How does a small helical protein hold on to a surface that is both greasy and charged? Our target, an MmcQ/YjbR family DNA-binding protein from Rhodobacterales, presents aromatic and aliphatic side chains on strands and loops, with acids and bases among them. A binder has to cover the hydrocarbon while compensating any charge it removes from water.

The target sequence: MTEDQIIAFCDALPGAVRDHPFGPETDVWKVGDKIFALMAVGSAHVSLKCADPDYAEMLISVGRAGKAPYLPRGGWIYVDATALDDDEMTHRLQESYDTVRSHLPKRVQAELG

The starting minibinder, 66 residues long: PSAAVRRLLRRLEALRDSDDLEDVDLEFMAFVASGVSPEDKRIGKEIYEKQLREQEERLREKRRRQ

This is the structural model for those sequences.
Amino acid sequence: MTEDQIIAFCDALPGAVRDHPFGPETDVWKVGDKIFALMAVGSAHVSLKCADPDYAEMLISVGRAGKAPYLPRGGWIYVDATALDDDEMTHRLQESYDTVRSHLPKRVQAELG
Amino acid sequence: PSAAVRRLLRRLEALRDSDDLEDVDLEFMAFVASGVSPEDKRIGKEIYEKQLREQEERLREKRRRQ
């Protein structure tokens, strides 16, 4: 999955906002003001949250994902978008969004559609 | 301090009352991913670690009182 495809997918998620808090070198996606994806421009790697932290640790242990830098809690992984097929990459992006969304206040979730 | 470090300070200060320590981690991650200098990374790391310790302590005290 290319960086342009990742941007298009994340931008299209309900209520997703793309931000650049420290300048144009990093894309950050938020839902309900909570980050669900982070990509350094040109890296083809995305930091994403897994629904199950134990599954995240398993992926890291078998070499299917990296440990997300500076994210020691919450089941975050560092995914090479060029190493996964598009269906798996799409699933990882969607799962991260769904997980972060599920932790928002119920009133906020109802407003997202 | 540099503009990047001052921005990190402001963004972390906005999170001081948050119970979500992941937010603090994610702000620092975004700061580093922006390509800051090694000196700015060192300074930012000190700020991040200090605030994380302070927020962790507040959460521990909050849990004890509940």

Every structure and binding outcome here is a computational prediction rather than a measurement.

At the outset, the binder's second helix lies across the site. Its first helix meets the target's Phe22 loop, and its third reaches target Tyr70 and Arg73. Each mutant is made from, and compared with, the best binder so far, which we call the incumbent.

## Mutant 1: D25L

D25L is predicted to leave binding about the same. In the second helix, binder Asp25 forms a salt bridge with target Arg73 and rests against Pro72. Leucine touches target Leu71 instead, and binder Leu21 loses contact with Arg73. The hydrophobic gain may roughly offset those losses. We keep the starting design.

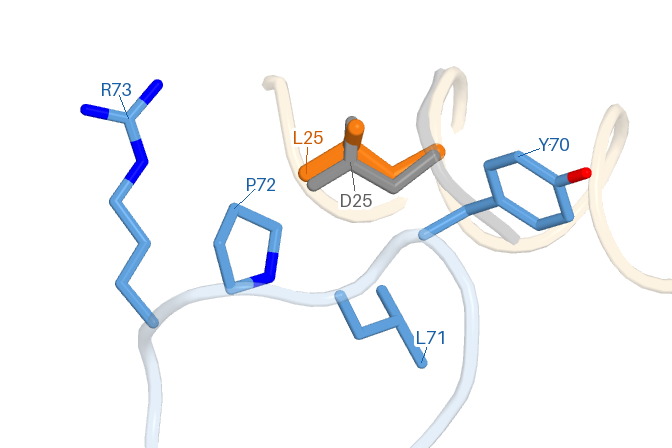
D25L, with the old side chain gray, the new one orange, and target Tyr70, Leu71, Pro72 and Arg73 blue. These views use one predicted model apiece and draw its polar contacts as dashes; a bond that most other predictions lack is treated as absent in the text.

## Mutant 2: E27Y

With E27Y, the modelled interface improves. Binder Glu27, also in the second helix, only grazes target Phe22, whereas tyrosine lies against target Pro21 and Ile35. A ring probably suits these nonpolar neighbours better than a carboxylate does. Nearby contacts shift too: binder Arg11 leaves target Phe22 and pairs with Asp19. This mutant becomes the incumbent.

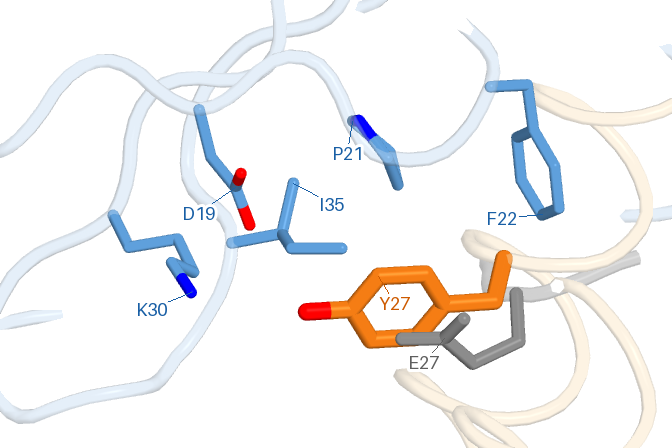
E27Y beside target Asp19, Pro21, Phe22 and Ile35.

## Mutant 3: D25E/L26F

D25E/L26F is predicted to impair binding. The glutamate preserves the salt bridge to target Arg73. The phenylalanine keeps leucine's partners, target Ile35, Leu71 and Trp76, and adds Leu38, which binder Ala30 no longer touches. The ring may crowd the middle of the interface, although we cannot separate the two substitutions.

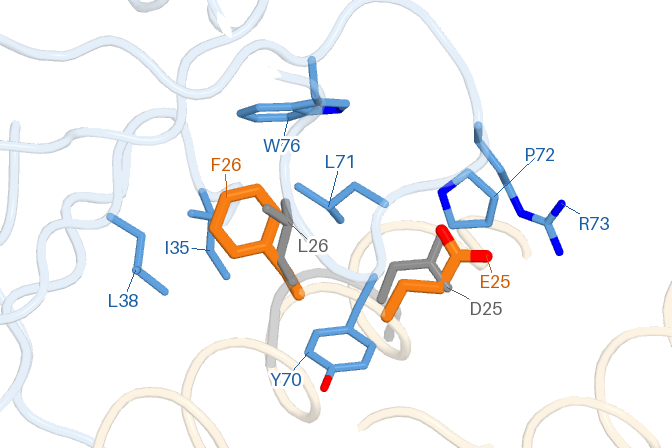
D25E/L26F among target Ile35, Leu38, Leu71, Arg73 and Trp76.

## Mutant 4: R11D

Reversing a charge in the first helix, R11D, brings a predicted loss. Binder Arg11 pairs with target Asp19 and leans on Pro21, while the short aspartate hardly reaches the target. Arginine does sit near a like charge, target Lys30, but its favorable contacts apparently outweigh that repulsion.

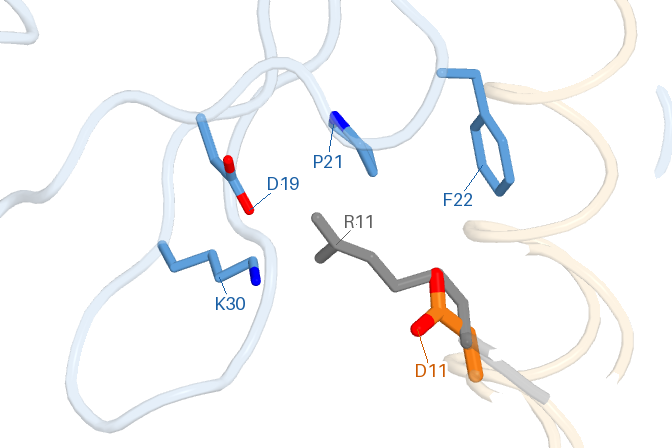
R11D near target Asp19, Pro21, Phe22 and Lys30.

## Mutant 5: A30L/S34R

The modelled interface deteriorates with A30L/S34R. Binder Ala30 touches target Phe22 and Leu38, and leucine extends this to Thr26 and Val28. Arginine, replacing a loosely engaged serine, hydrogen-bonds to the backbone of target Phe22. However, binder Arg11 loses its salt bridge, so the added bulk may disturb the neighbouring fit.

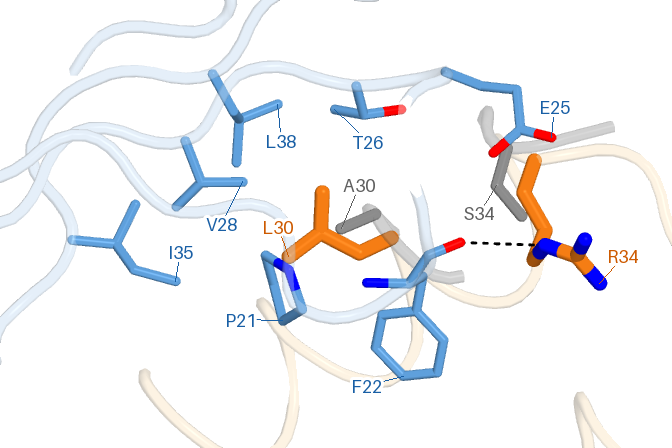
A30L/S34R with target Phe22, Thr26, Val28 and Leu38.

## Mutant 6: A4W/A33Y

A4W/A33Y is predicted to be harmful. Both alanines make only glancing contact. The tryptophan reaches target Phe22 and Gly23, and the tyrosine reaches target Leu38 and Ala40, while binder Ala30 parts from Leu38. More of the target is touched, so the contacts offer no clear explanation.

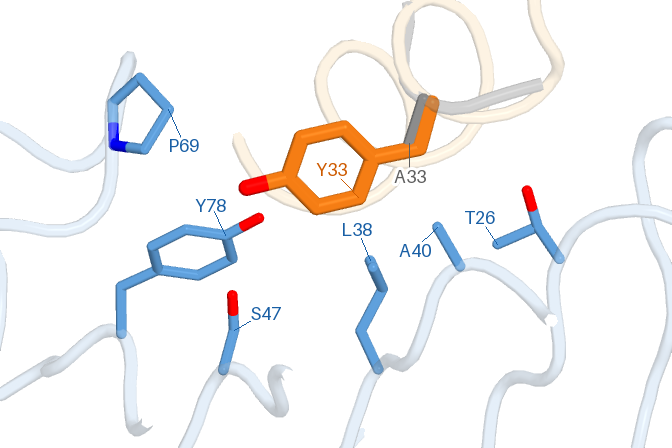
A33Y beside target Thr26, Leu38 and Ala40.

## Mutant 7: E22Y/S34K

E22Y/S34K gives a large predicted loss. The binder can no longer be placed on the target with confidence, so we have only the old contacts to reason from. Binder Glu22, early in the second helix, pairs with target Lys49 and hydrogen-bonds to Trp76, while binder Ser34 makes little contact. Losing the acid is a plausible cause, though the new lysine could contribute.

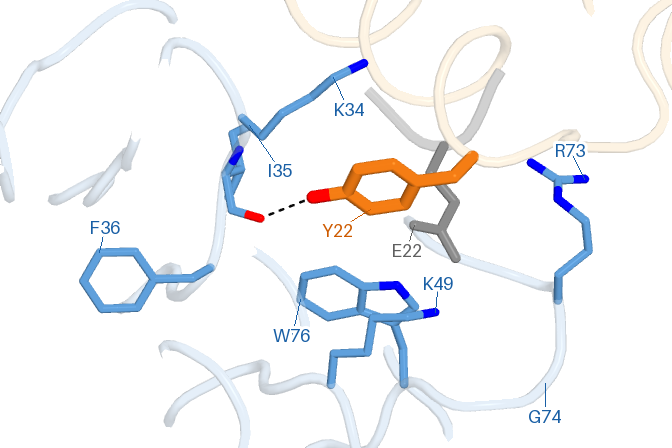
E22Y near target Lys49, Arg73 and Trp76.

## Mutant 8: D23I/S34R

D23I/S34R is predicted to diminish binding sharply, and no reliable bound arrangement emerges. Isoleucine removes the salt bridge from binder Asp23 to target Lys34, and arginine puts a long cation where a small serine sat. This pair alone cannot tell us which matters more.

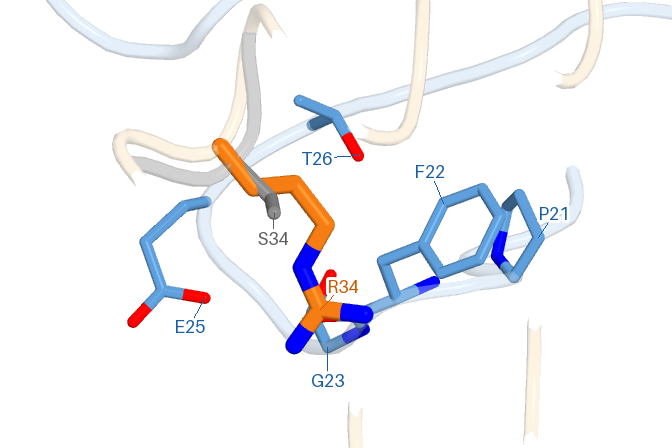
S34R, overlaid on the earlier design's pose, with target Phe22, Glu25 and Thr26.

## Mutant 9: A4R/M29A

A4R/M29A is predicted to boost binding greatly. In the first helix, arginine reaches what alanine could not, making a salt bridge with target Glu25 and a hydrogen bond to the backbone of Phe22. In the second, methionine's contacts with target Leu38, Pro69 and Leu71 shrink to alanine's contact with Leu71. Binder Lys41 also regains a hydrogen bond to target Tyr70.

The new polar links may help, or the smaller side chain may let the helix settle better, or both. The two substitutions go forward in the new incumbent.

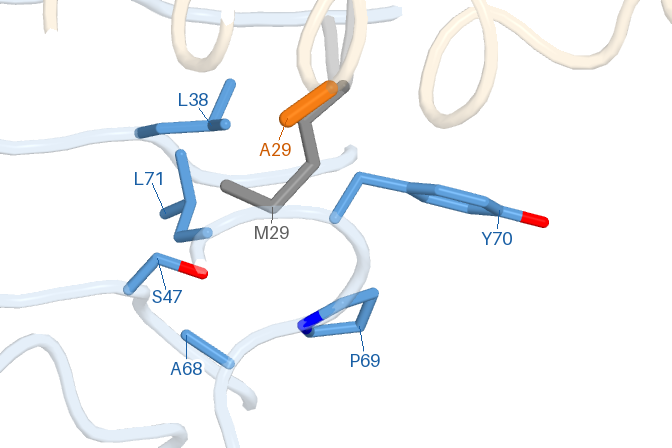
M29A facing target Leu38, Pro69, Tyr70 and Leu71.

## Mutant 10: E22M/S34E

With E22M/S34E, the modelled interface deteriorates badly. Methionine still touches target Trp76, but cannot reproduce glutamate's hydrogen bond to it or the salt bridge to Lys49. The new binder Glu34 hydrogen-bonds to target Thr26 and the backbone of Glu25, while binder Arg4 loses its salt bridge to that same Glu25. The added hydrogen bonds seem a poor exchange for the lost charge pairs.

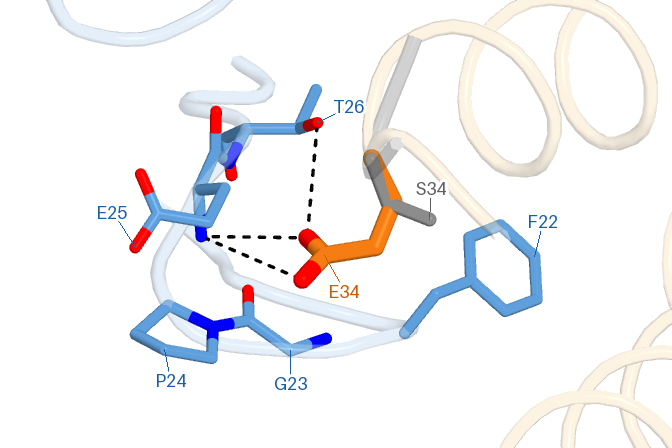
S34E alongside target Phe22, Gly23, Glu25 and Thr26.

## Mutant 11: D23A/K41F

D23A/K41F yields a predicted gain. Alanine gives up the salt bridge to target Lys34 and finds no lasting partner. In the third helix, phenylalanine replaces lysine's hydrogen bond to target Tyr70 with packing against that residue. Aromatic contact is an attractive explanation, though neither substitution is tested alone. We do learn that binder Asp23 is dispensable in this setting. Both substitutions join the incumbent.

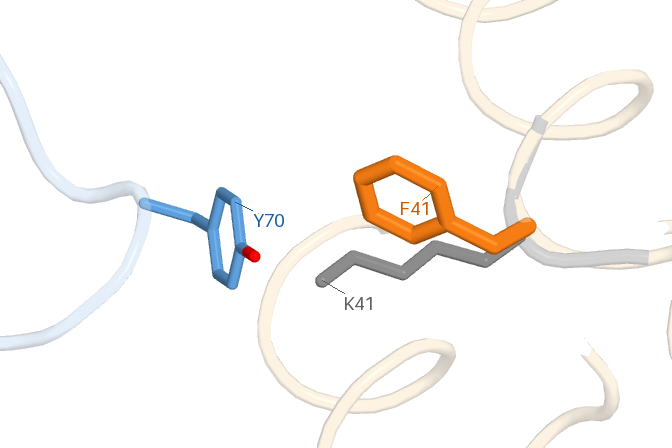
K41F next to target Tyr70.

## Mutant 12: R4A/Y27D

R4A/Y27D is predicted to diminish binding. Alanine drops arginine's polar links to target Phe22 and Glu25. Aspartate merely skims the patch of target Pro21, Phe22 and Ile35 that tyrosine covered, and binder Arg11 loses its salt bridge. With either acid at binder position 27, then, that nonpolar patch is poorly covered, though here the missing arginine may share the blame.

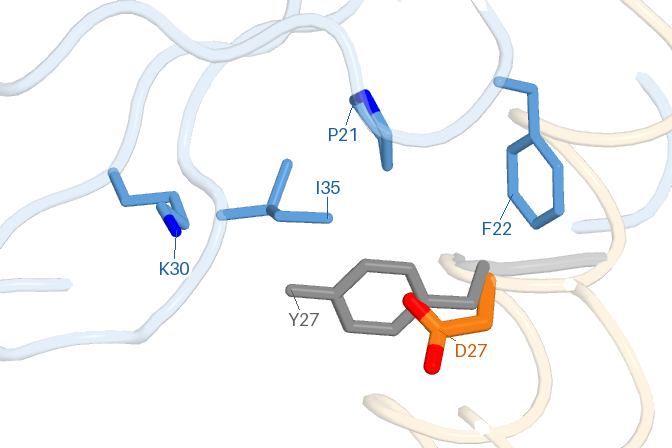
Y27D with target Pro21, Phe22, Lys30 and Ile35.

## Mutant 13: E22I

On its own, E22I is predicted to be very harmful. Isoleucine lies against target Arg73 and Trp76, but the salt bridge to Lys49 and the hydrogen bond to Trp76 disappear. Other contacts stay as they were. This is our cleanest evidence that the carboxylate matters, and it fits the large predicted losses of the mutants carrying tyrosine or methionine here.

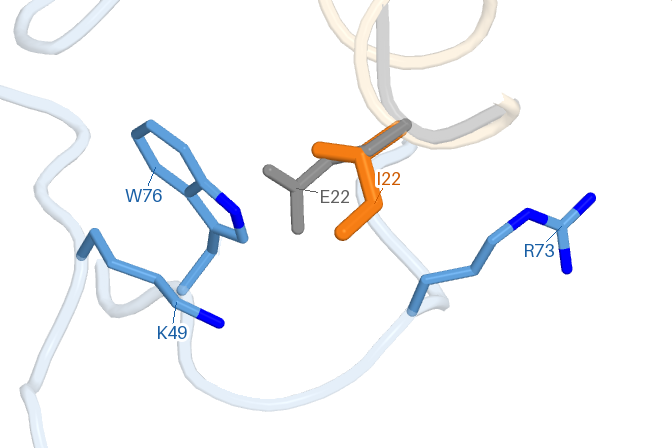
E22I among target Lys49, Arg73 and Trp76.

## Mutant 14: R4M/Y48W

R4M/Y48W is predicted to be harmless, with no real gain. Methionine exchanges arginine's polar links for packing against target Phe22. In the third helix, tryptophan engages target Tyr70, which binder Tyr48 only brushed. Binder Arg7 also picks up a hydrogen bond to the target's Phe22 backbone. Binder Arg4 thus looks replaceable, perhaps through compensation, but the incumbent stays.

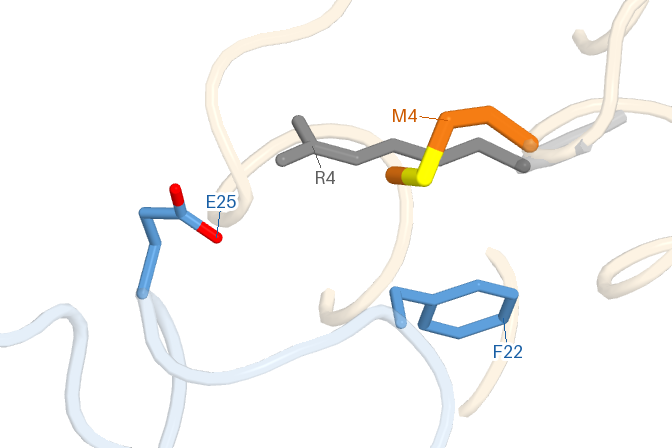
R4M beside target Phe22 and Glu25.

## Mutant 15: L8I/A29Y

A steep predicted loss follows L8I/A29Y. In the first helix, isoleucine touches target Phe22 just as leucine did. Tyrosine goes well beyond alanine's contact with target Leu71, reaching Leu38, Pro69 and Tyr70 and hydrogen-bonding to Ser47. Meanwhile binder Asp25, Ala30 and Phe41 all lose packing, which suggests that the ring makes room for itself at their expense.

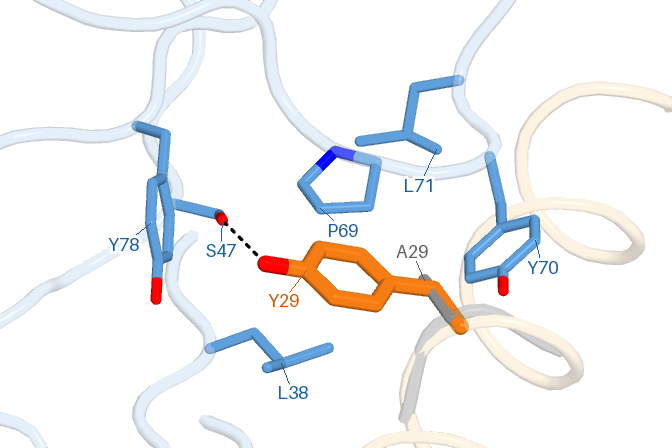
A29Y among target Leu38, Ser47, Pro69, Tyr70 and Leu71.

## Mutant 16: L26V

L26V is predicted to impair binding. Valine has the same partners as leucine, target Ile35, Leu71 and Trp76, so their identity does not explain the result. A shorter side chain may fill the space less snugly, and beta-branched residues are generally less comfortable in a helix.

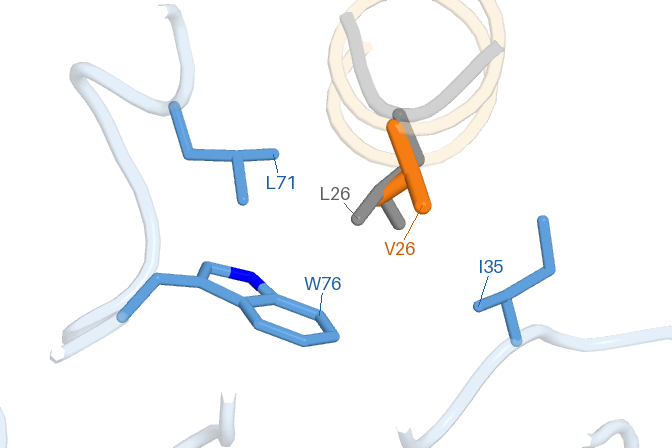
L26V against target Ile35, Leu71 and Trp76.

## Mutant 17: R11A/A29E

Under R11A/A29E, the modelled interface deteriorates. Trimming binder Arg11 removes its contacts with target Asp19 and Pro21. The glutamate hydrogen-bonds to target Ser47 but lies against Leu38 and Leu71, where a charge probably pays for shedding water. Either substitution could be responsible.

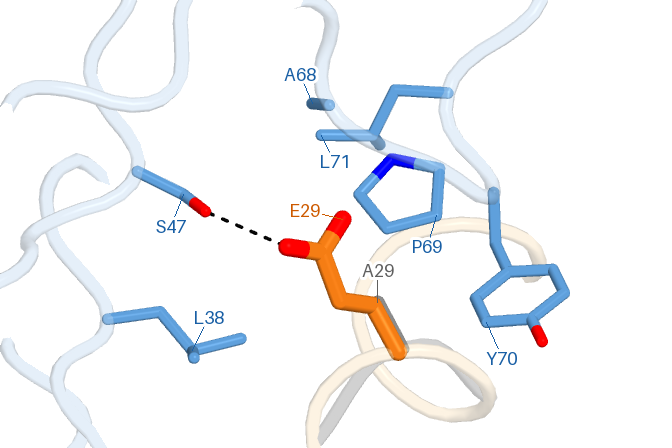
A29E near target Leu38, Ser47 and Leu71.

## Mutant 18: F28N

F28N is predicted to impair binding severely. Binder Phe28, in the second helix, normally rests on target Tyr70, and with a small polar amide in its place the complex has no trustworthy geometry. Since this is a lone substitution, we can infer that the ring matters, whether for covering the tyrosine or for supporting the binder's own fold.

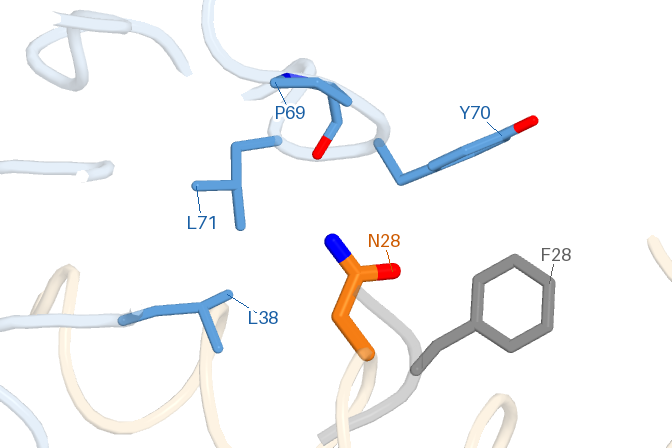
F28N, overlaid on the earlier design's pose, with target Pro69, Tyr70 and Leu71.

## Mutant 19: A29E/F41K

For A29E/F41K, the predicted loss is large. Glutamate again hydrogen-bonds to target Ser47 among nonpolar neighbours, and the restored lysine scarcely reaches target Tyr70, where phenylalanine made steady contact. A partly buried charge and weaker aromatic packing may add together.

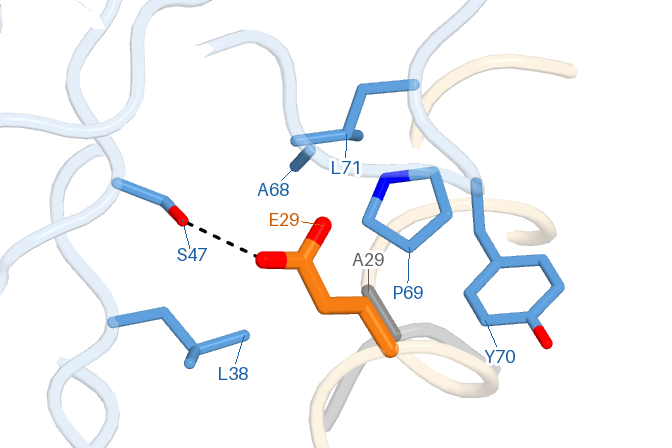
A29E with target Leu38, Ser47, Tyr70 and Leu71.

## What the predictions favor

The best design overall is mutant 11, which carries A4R/D23A/E27Y/M29A/K41F. Its interface is modelled with confidence, and it is predicted to bind far better than the starting design.

Its sequence: PSARVRRLLRRLEALRDSDDLEAVDLYFAAFVASGVSPEDFRIGKEIYEKQLREQEERLREKRRRQ

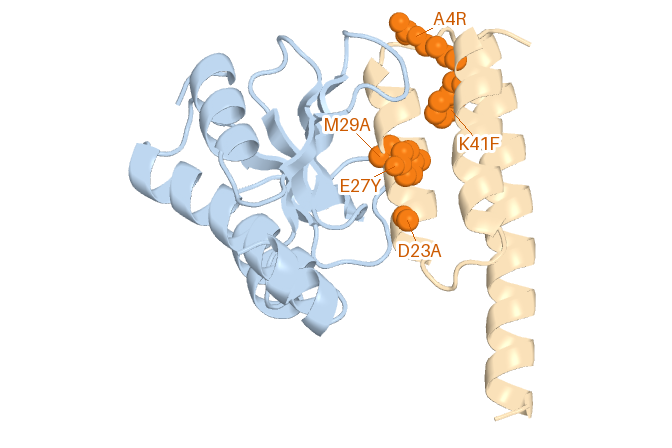
The final complex, with the target pale blue, the binder pale orange, and the A4R/D23A/E27Y/M29A/K41F side chains as orange spheres.

So what does this target want? The predictions favor an interface carried by the binder's second helix, and lone substitutions give the firmest guidance. Position 22 needs an acid that reaches target Lys49 and Trp76. Position 26 does best with leucine against target Ile35, Leu71 and Trp76. Position 27 favors tyrosine over the target's Pro21 and Ile35, and position 28 favors phenylalanine against target Tyr70.

The flanking helices add support. The models favor arginine at binder position 11, paired with target Asp19, and, on evidence from paired substitutions only, phenylalanine at 41 beside target Tyr70. There is more freedom at binder position 25, where leucine is tolerated, and at 4, where methionine can stand in for arginine when accompanied by Y48W.

The predictions argue against replacing binder Glu22 with a hydrophobic residue, and against acids at binder positions 11 and 27. They also favor keeping binder positions 29, 30, 33 and 34 small. Every mutant that enlarges one of them is a predicted loss, although each carries a second substitution. Several of those mutants touch more of the target, so judge a new contact together with whatever it displaces.